The target is a ribbon-helix-helix domain-containing protein from Rhodospirillales.

Target sequence: MTSLVSRNIYVNGRRTSMRLELEVWAALEEIGAREGMTTSTLCTFINKHPRRGSFTSVIRTFALLYYRELVTILEQNQRRDHAVAENLINRALTAIK

Starting binder: SILEEMKRYIEKALELLEVFFDSRSSSSSSDDDDDDDDDDDEDEAKLAVFKAMFEILRSIDGDDDSTDEILREALYAFDRFFVDVLIG

Predicted starting complex, target first:
Amino acid sequence: MTSLVSRNIYVNGRRTSMRLELEVWAALEEIGAREGMTTSTLCTFINKHPRRGSFTSVIRTFALLYYRELVTILEQNQRRDHAVAENLINRALTAIK
Amino acid sequence: SILEEMKRYIEKALELLEVFFDSRSSSSSSDDDDDDDDDDDEDEAKLAVFKAMFEILRSIDGDDDSTDEILREALYAFDRFFVDVLIG
Repeated sequence: MTSLVSRNIYVNGRRTSMRLELEVWAALEEIGAREGMTTSTLCTFINKHPRRGSFTSVIRTFALLYYRELVTILEQNQRRDHAVAENLINRALTAIK
Repeated sequence: SILEEMKRYIEKALELLEVFFDSRSSSSSSDDDDDDDDDDDEDEAKLAVFKAMFEILRSIDGDDDSTDEILREALYAFDRFFVDVLIG
């Protein structure tokens, strides 16, 4: 059921070949569309964050954290009228430690 | 609706958790490791509980106190599993 898909993207100005599950590629594209970023720009942001482990491992963790934080924001918005815009990318990156 | 959006995003997070969990389990191939992977069994049980809670949440129609409580419990189960995966 899980299959790895190889794609070439630019990360930090360099052409990088990455193998990620199709579900992870889809998540990165959706996150990018929501944030107004290309997948390359998003991965560049992730690459700048200090972390442990491989780049692809961090990307998978980031995608998971992003959706979890997004649910938190939606829950808060349901309960309050004046929700403040949150930098979800930064929150997900901070949770990677 | 907001509830439907939250359900959709929780479903995507579960999908990614399964991918993450499978990737961890598949790449663990060292036989010299005496550690019995109790974490993997516990993680699998936690994932099963989260899936069960999510299916209950998906089946609930409306936005009342029952729905809110089930959502909070599903998020607690997710957070317990998520923290273990991040720390482990």

Every structure and effect described here comes from prediction, not measurement.

With the binder's tyrosine 9 changed to arginine and aspartate 79 to glutamate, the target was predicted to be engaged worse than by the starting design, the first incumbent. Tyr9, on helix 1, had rested against the target's Tyr67, Leu70 and Leu74, while Asp79, on helix 3, had formed a salt bridge with the target's Arg68. The variant had no reliable pose, and either mutation could have been responsible.

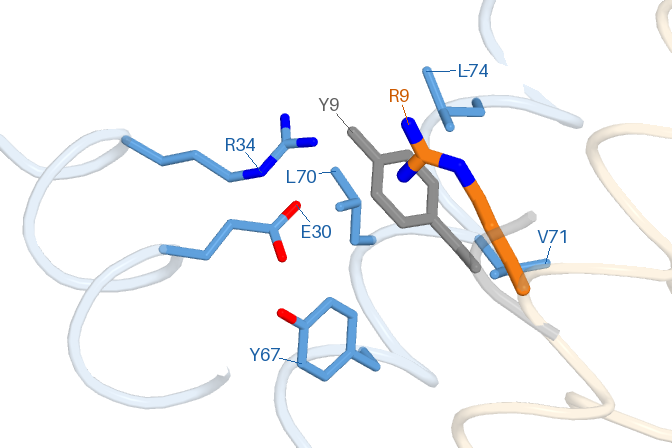
Tyrosine 9 to arginine, with the old side chain gray, the new one orange, and target residues including Tyr67, Leu70 and Leu74 blue. Only one of the repeated predictions is pictured each time, with dashes for its possible hydrogen bonds; the description keeps to bonds found in a majority of the models.

Changing phenylalanine 20 to isoleucine on helix 1 produced tighter predicted binding than the incumbent's. The ring had touched the target's Thr61, whereas isoleucine lay against Arg60 and Leu64. A compact, branched side chain probably fitted better between that leucine and the arginine's hydrocarbon stem. This design became the incumbent.

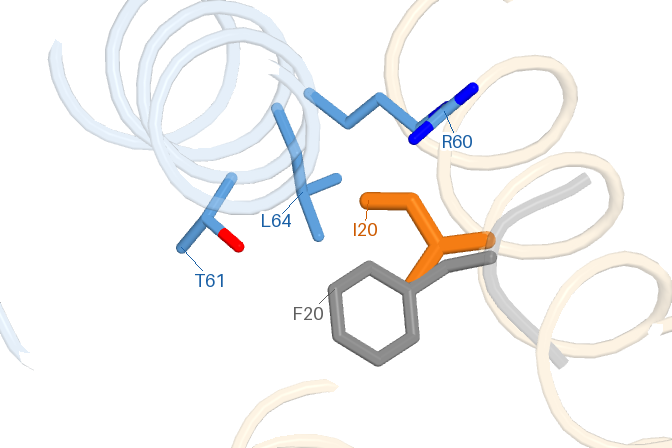
Phenylalanine 20 to isoleucine, with the target's Arg60, Thr61 and Leu64.

The phenylalanine 78 to isoleucine variant seemed, in prediction, to bind far less strongly than the incumbent. From helix 3, the ring had reached the target's Leu64 and Arg68, and without it no dependable pose emerged. In this arrangement, isoleucine may have been too short to cover that surface.

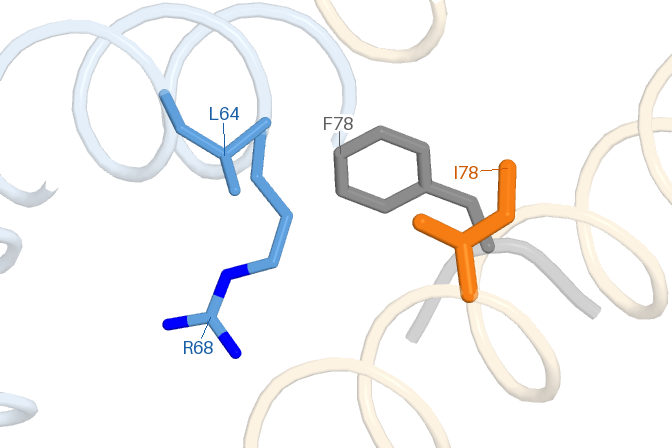
Phenylalanine 78 to isoleucine, with the target's Leu64 and Arg68.

The consequence of leucine 75 to tyrosine plus leucine 86 to isoleucine, both on helix 3, was weakened computed binding. Leu75 had leaned on the target's Arg68 and Val71. Tyrosine kept Val71, reached Glu75 and hydrogen-bonded to Thr72, while Ile86 settled against the target's Leu64. However, the binder's Phe78 left Leu64 and its Phe82 left Thr61, losses that may have outweighed the gains.

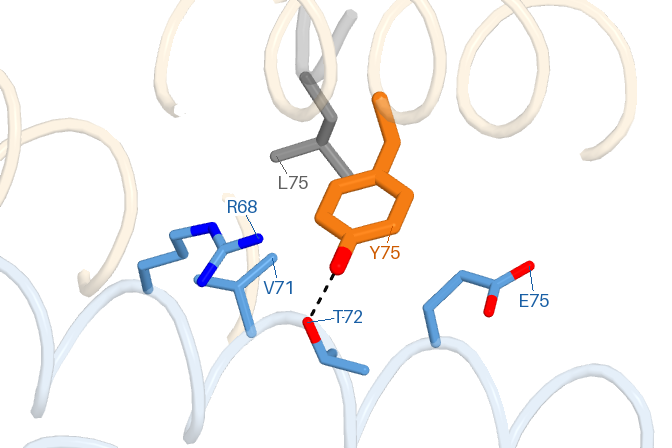
Leucine 75 to tyrosine, with the target's Arg68, Val71, Thr72 and Glu75.

With leucine 71 changed to tyrosine, modelled engagement of the target was worse than the incumbent's. Neither side chain at this helix 3 position touched the target consistently, so the contacts did not explain the drop.

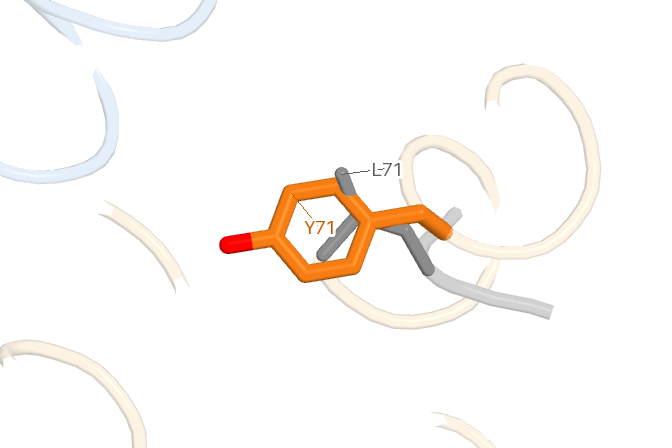
Leucine 71 to tyrosine, with no target residue near enough to draw.

Alanine 13 to tryptophan together with leucine 75 to glutamine produced much looser predicted binding. On helix 1, alanine had only grazed the target's Leu64 and Tyr67, and tryptophan pressed against Leu64 and Arg68. Glutamine, though, barely brushed the target's Arg68 and Val71, where leucine had rested. Crowding by the large ring, lost hydrophobic packing, or both could have been the cause.

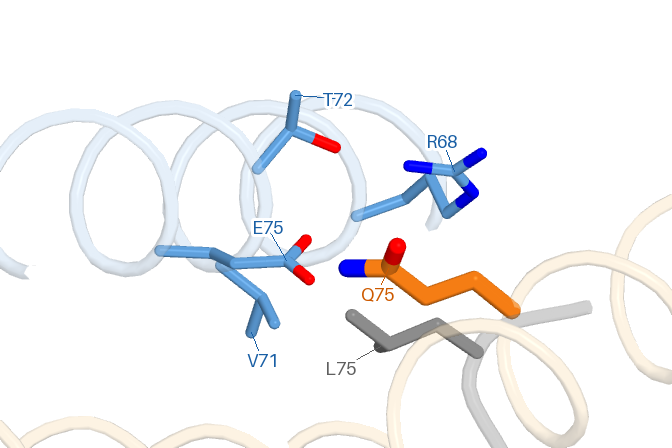
Leucine 75 to glutamine, with the target's Arg68, Val71, Thr72 and Glu75.

Tyrosine 9 to arginine, now on its own, appeared to bind far less strongly than the incumbent in the model, again without a trustworthy pose. In the incumbent, tyrosine hydrogen-bonded to the target's Arg34 besides covering Tyr67, Leu70 and Leu74. Arginine would trade that ring for a positive charge near Arg34, plausibly a poor match on both counts.

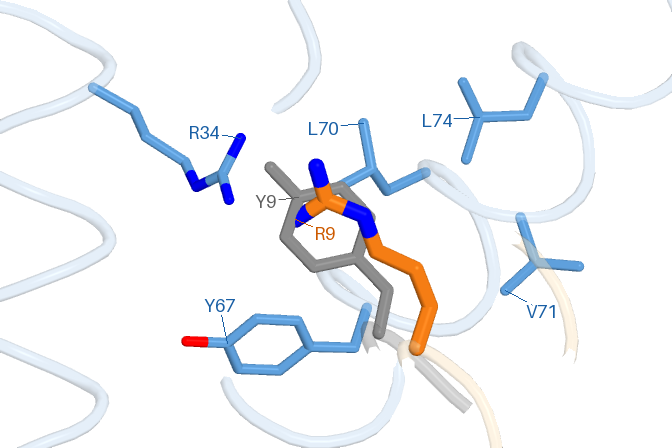
Tyrosine 9 to arginine, with the target's Arg34, Tyr67, Leu70, Val71 and Leu74.

Methionine 6 to phenylalanine with serine 23 to lysine, both on helix 1, weakened predicted binding. Phenylalanine kept methionine's contacts with the target's Leu74 and Glu75. Serine had hardly touched the target's Glu21, while lysine brought a positive charge close to Arg60. Repulsion was a reasonable suspect, though neither mutation was tested alone.

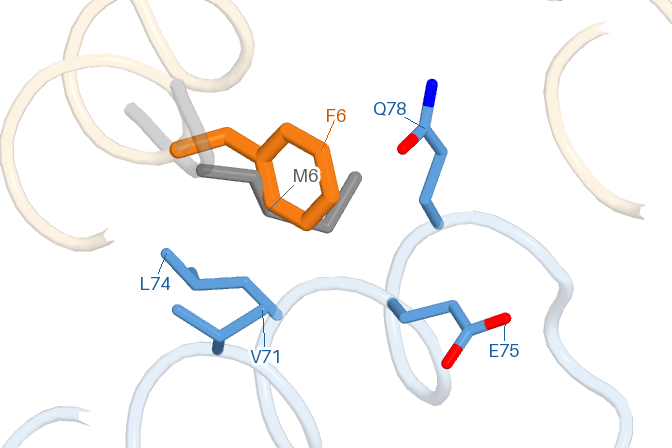
Methionine 6 to phenylalanine, with the target's Val71, Leu74, Glu75 and Gln78.

With leucine 75 changed to serine, the target was expected to be held less well than by the incumbent. Serine kept no steady hold on the target's Arg68 or Val71, and the pose shifted. The binder's Phe78 and Asp79 lost their contacts as its Val49 moved against the target's Leu64 and Arg68. Leucine had apparently helped seat helix 3 in the incumbent's pose.

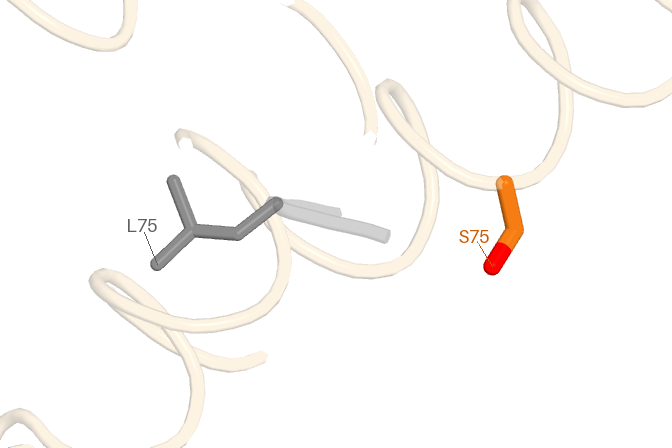
Leucine 75 to serine, with the old binder laid onto the new pose and no target residue near enough to draw.

Leucine 16 to phenylalanine produced far looser computed binding than the incumbent's. This helix 1 leucine had nestled among the target's Glu23, Val24, Ala27, Ala63, Leu64 and Tyr67. The variant could not be placed with confidence, suggesting that this mostly hydrophobic pocket was too snug for a rigid ring.

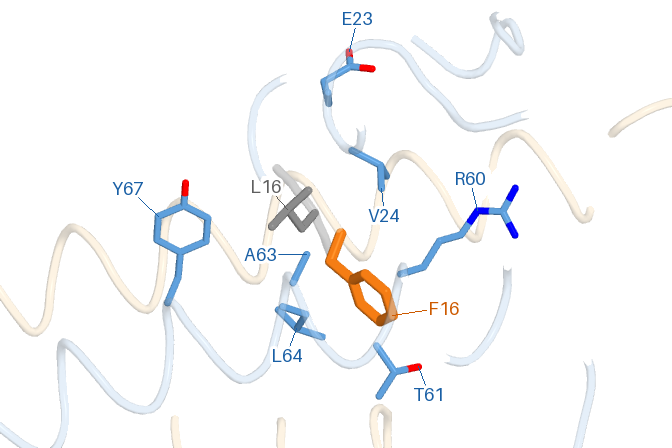
Leucine 16 to phenylalanine, laid onto the earlier design's pose, with target residues including Val24, Ala63, Leu64 and Tyr67.

The variant carrying aspartate 22 to isoleucine and serine 23 to leucine was predicted to bind about as strongly as the incumbent, which stayed. Position 22 of helix 1 skimmed the target's Thr2 either way. Leu23 gained packing against the target's Arg60, while the binder's Phe82 lost Thr61. Extra hydrophobicity at this edge seemed to bring little.

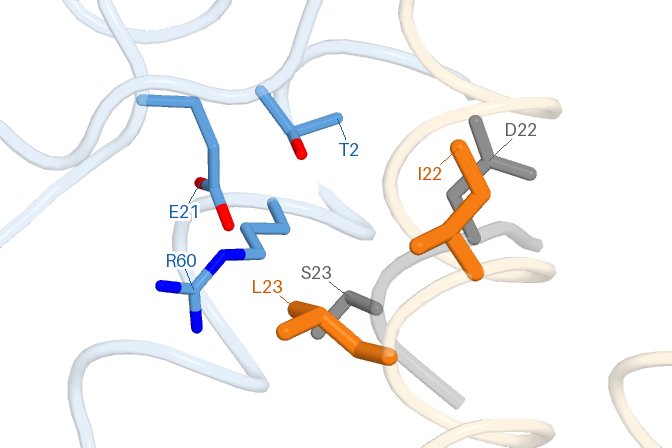
Serine 23 to leucine and aspartate 22 to isoleucine, with the target's Thr2, Glu21 and Arg60.

Valine 19 to asparagine combined with leucine 75 to asparagine greatly weakened modelled binding. Val19, on helix 1, had lain against the target's Glu21 and Glu23, and Leu75 against its Arg68 and Val71. No convincing pose remained, perhaps because both helices lost nonpolar packing at once.

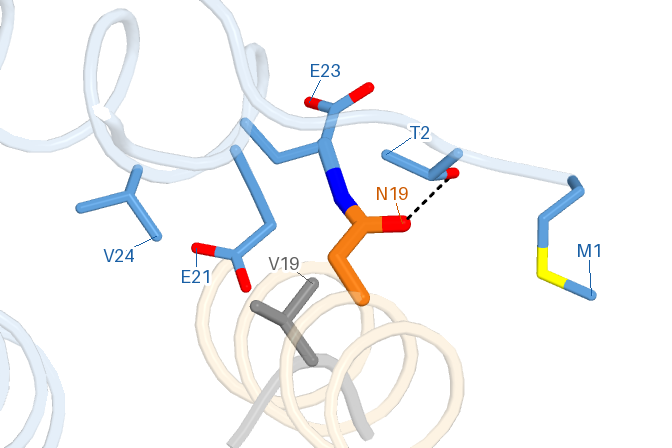
Valine 19 to asparagine, with the target's Met1, Thr2, Glu21, Glu23 and Val24.

With glutamate 5 changed to aspartate and aspartate 79 to valine, the target was predicted to be engaged better than by the incumbent. Position 5, on helix 1, only grazed the target's Leu74 before and after. Valine gave up the salt bridge to the target's Arg68 and instead packed against that residue and Val71. Helix 3 contacts rearranged too: the binder's Leu75 left those same residues, and its Arg72 reached the target's Glu75 and Gln78. Both mutations were carried forward.

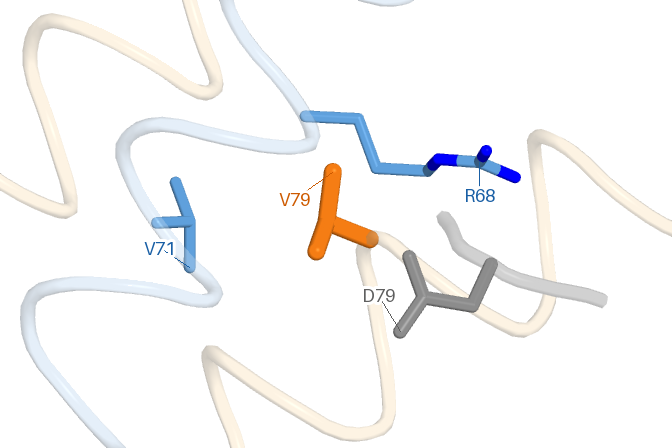
Aspartate 79 to valine, with the old binder laid onto the new pose, beside the target's Arg68 and Val71.

Returning valine 79 to aspartate produced looser predicted binding than the new incumbent's. The salt bridge to the target's Arg68 came back, as did packing by the binder's Leu75 and Phe78, but position 79 no longer touched the target's Val71. Because Asp5 remained, this step isolated the valine's benefit. An exposed salt bridge competes with water, and nonpolar packing was probably worth more here.

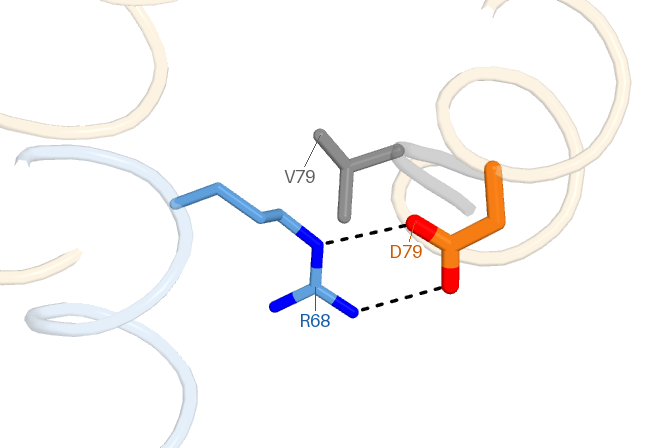
Valine 79 to aspartate, with the old binder laid onto the new pose, beside the target's Arg68.

The lysine 12 to isoleucine and isoleucine 20 to phenylalanine variant seemed, by computation, to bind far less strongly than the incumbent. Position 12, on helix 1, kept its contact with the target's Tyr67. Phe20 lost the target's Arg60 and Leu64 and scarcely met Thr61. That agreed with the earlier preference for isoleucine, although removing the lysine may also have hurt.

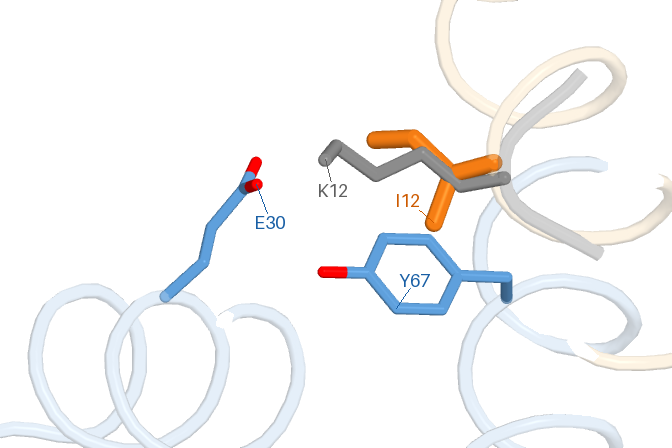
Lysine 12 to isoleucine, with the target's Glu30 and Tyr67.

The predicted consequence of aspartate 22 to serine with isoleucine 87 to glutamate was weakened binding. Asp22 had merely brushed the target's Met1 and Thr2, and serine made no lasting contact. Ile87, at the end of helix 3, had covered the target's Leu64, which glutamate abandoned. The binder's Leu86 moved in, but a charge replacing a hydrophobic contact looked the likelier cost.

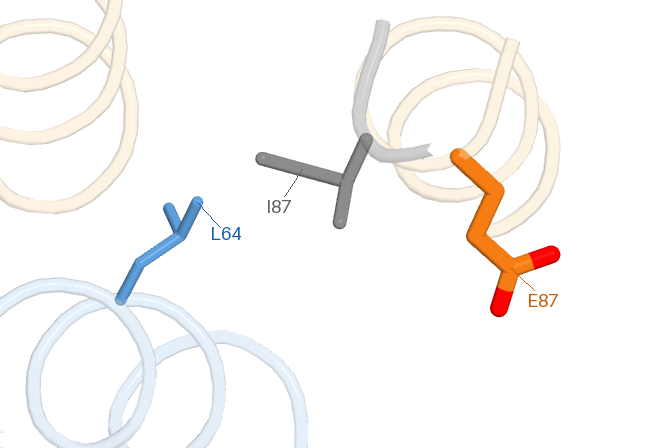
Isoleucine 87 to glutamate, with the target's Leu64.

With tyrosine 76 changed to methionine on helix 3, computed engagement was worse than the incumbent's. Methionine retained tyrosine's contacts with the target's Thr72 and Glu75 and added Val71. Elsewhere, the binder's Tyr9 lost packing with the target's Arg34 and Val71, and its Arg72 with Glu75. The flat ring may have supported the wider interface better than a flexible chain.

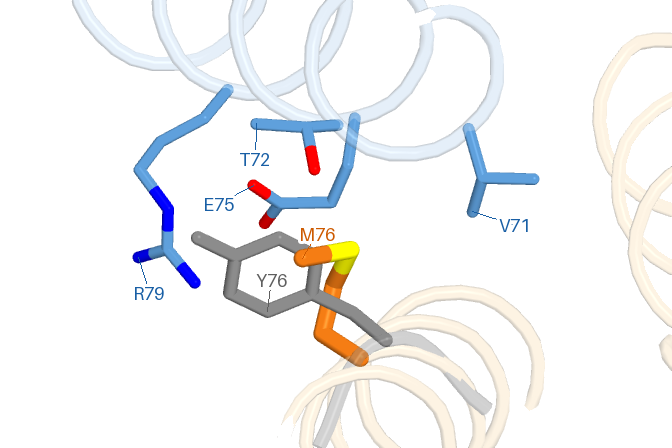
Tyrosine 76 to methionine, with the target's Val71, Thr72, Glu75 and Arg79.

Glutamate 73 to glutamine plus phenylalanine 78 to isoleucine, both on helix 3, produced tighter predicted binding than the incumbent's. Neutral glutamine removed a negative charge near the target's Glu75, plausibly easing repulsion. Phe78 no longer touched the target steadily, nor did Ile78, which may explain why a mutation so costly earlier could now be accommodated. The binder's Ile10 and Tyr76 gained the target's Val71, and its Arg80 reached Arg68. Neither mutation was isolated in this background, and both joined the incumbent.

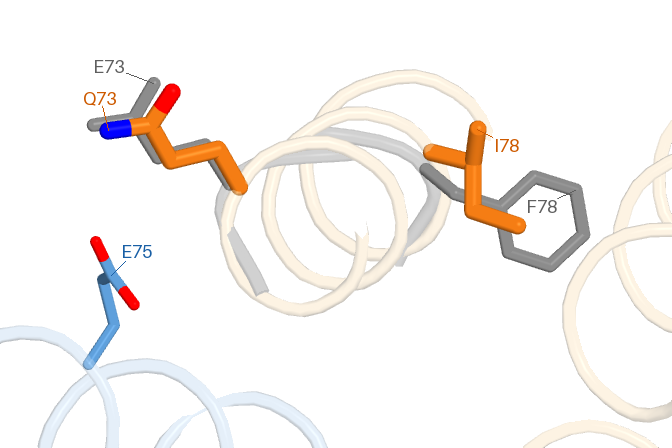
Glutamate 73 to glutamine and phenylalanine 78 to isoleucine, with the target's Glu75.

The variant with isoleucine 2 to arginine and arginine 8 to lysine, both on helix 1, was modelled to bind less strongly than the incumbent. Ile2 had rested on the target's Leu74 and Gln78, whereas arginine only skimmed Leu74 and Asn77. Lys8 failed to keep Arg8's salt bridge with the target's Glu30, and the binder's Arg80 lost its own with Glu69. Any of these losses could have contributed.

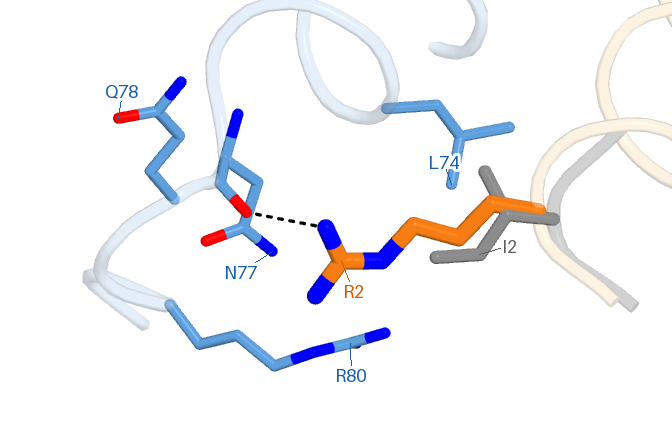
Isoleucine 2 to arginine, with the target's Leu74, Asn77, Gln78 and Arg80.

The incumbent therefore stood as the best design, with a confidently modelled interface and far better predicted binding than the start. It carried glutamate 5 to aspartate, phenylalanine 20 to isoleucine, glutamate 73 to glutamine, phenylalanine 78 to isoleucine and aspartate 79 to valine.

Final binder: SILEDMKRYIEKALELLEVIFDSRSSSSSSDDDDDDDDDDDEDEAKLAVFKAMFEILRSIDGDDDSTDEILRQALYAIVRFFVDVLIG

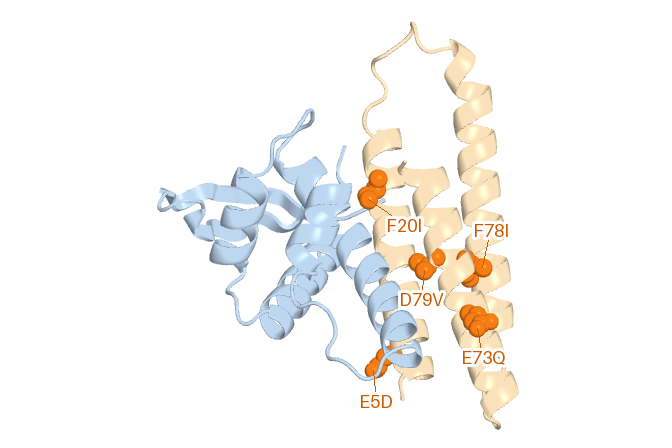
The final complex, with the target pale blue, the binder pale orange and side chains that differ from the start as orange spheres.

The predictions favored two binder helices covering the target's hydrophobic strip of Leu64, Tyr67, Leu70, Val71 and Leu74. On helix 1, that meant tyrosine at 9, leucine at 16 and compact isoleucine at 20, supported by nonpolar residues at 2, 6, 10 and 19. On helix 3, it meant tyrosine at 76 and valine at 79, with Val83 and Ile87 against the target's Leu64. Salt bridges bordered this core, joining the binder's Arg8, Arg72, Arg80 and Asp84 to the target's Glu30, Glu75, Glu69 and Arg68, respectively.

The predictions disfavored arginine at binder position 9, phenylalanine at 16 or 20, and aspartate at 79. Less certainly, because the mutations came in pairs, they argued against charges at 2 and 87, and against like charges near the target's Arg60 and Glu75. Leu75 and Phe78 mattered in the binder's early pose but lost their contacts later, so preferences along helix 3 seemed to depend on how it sat against the target.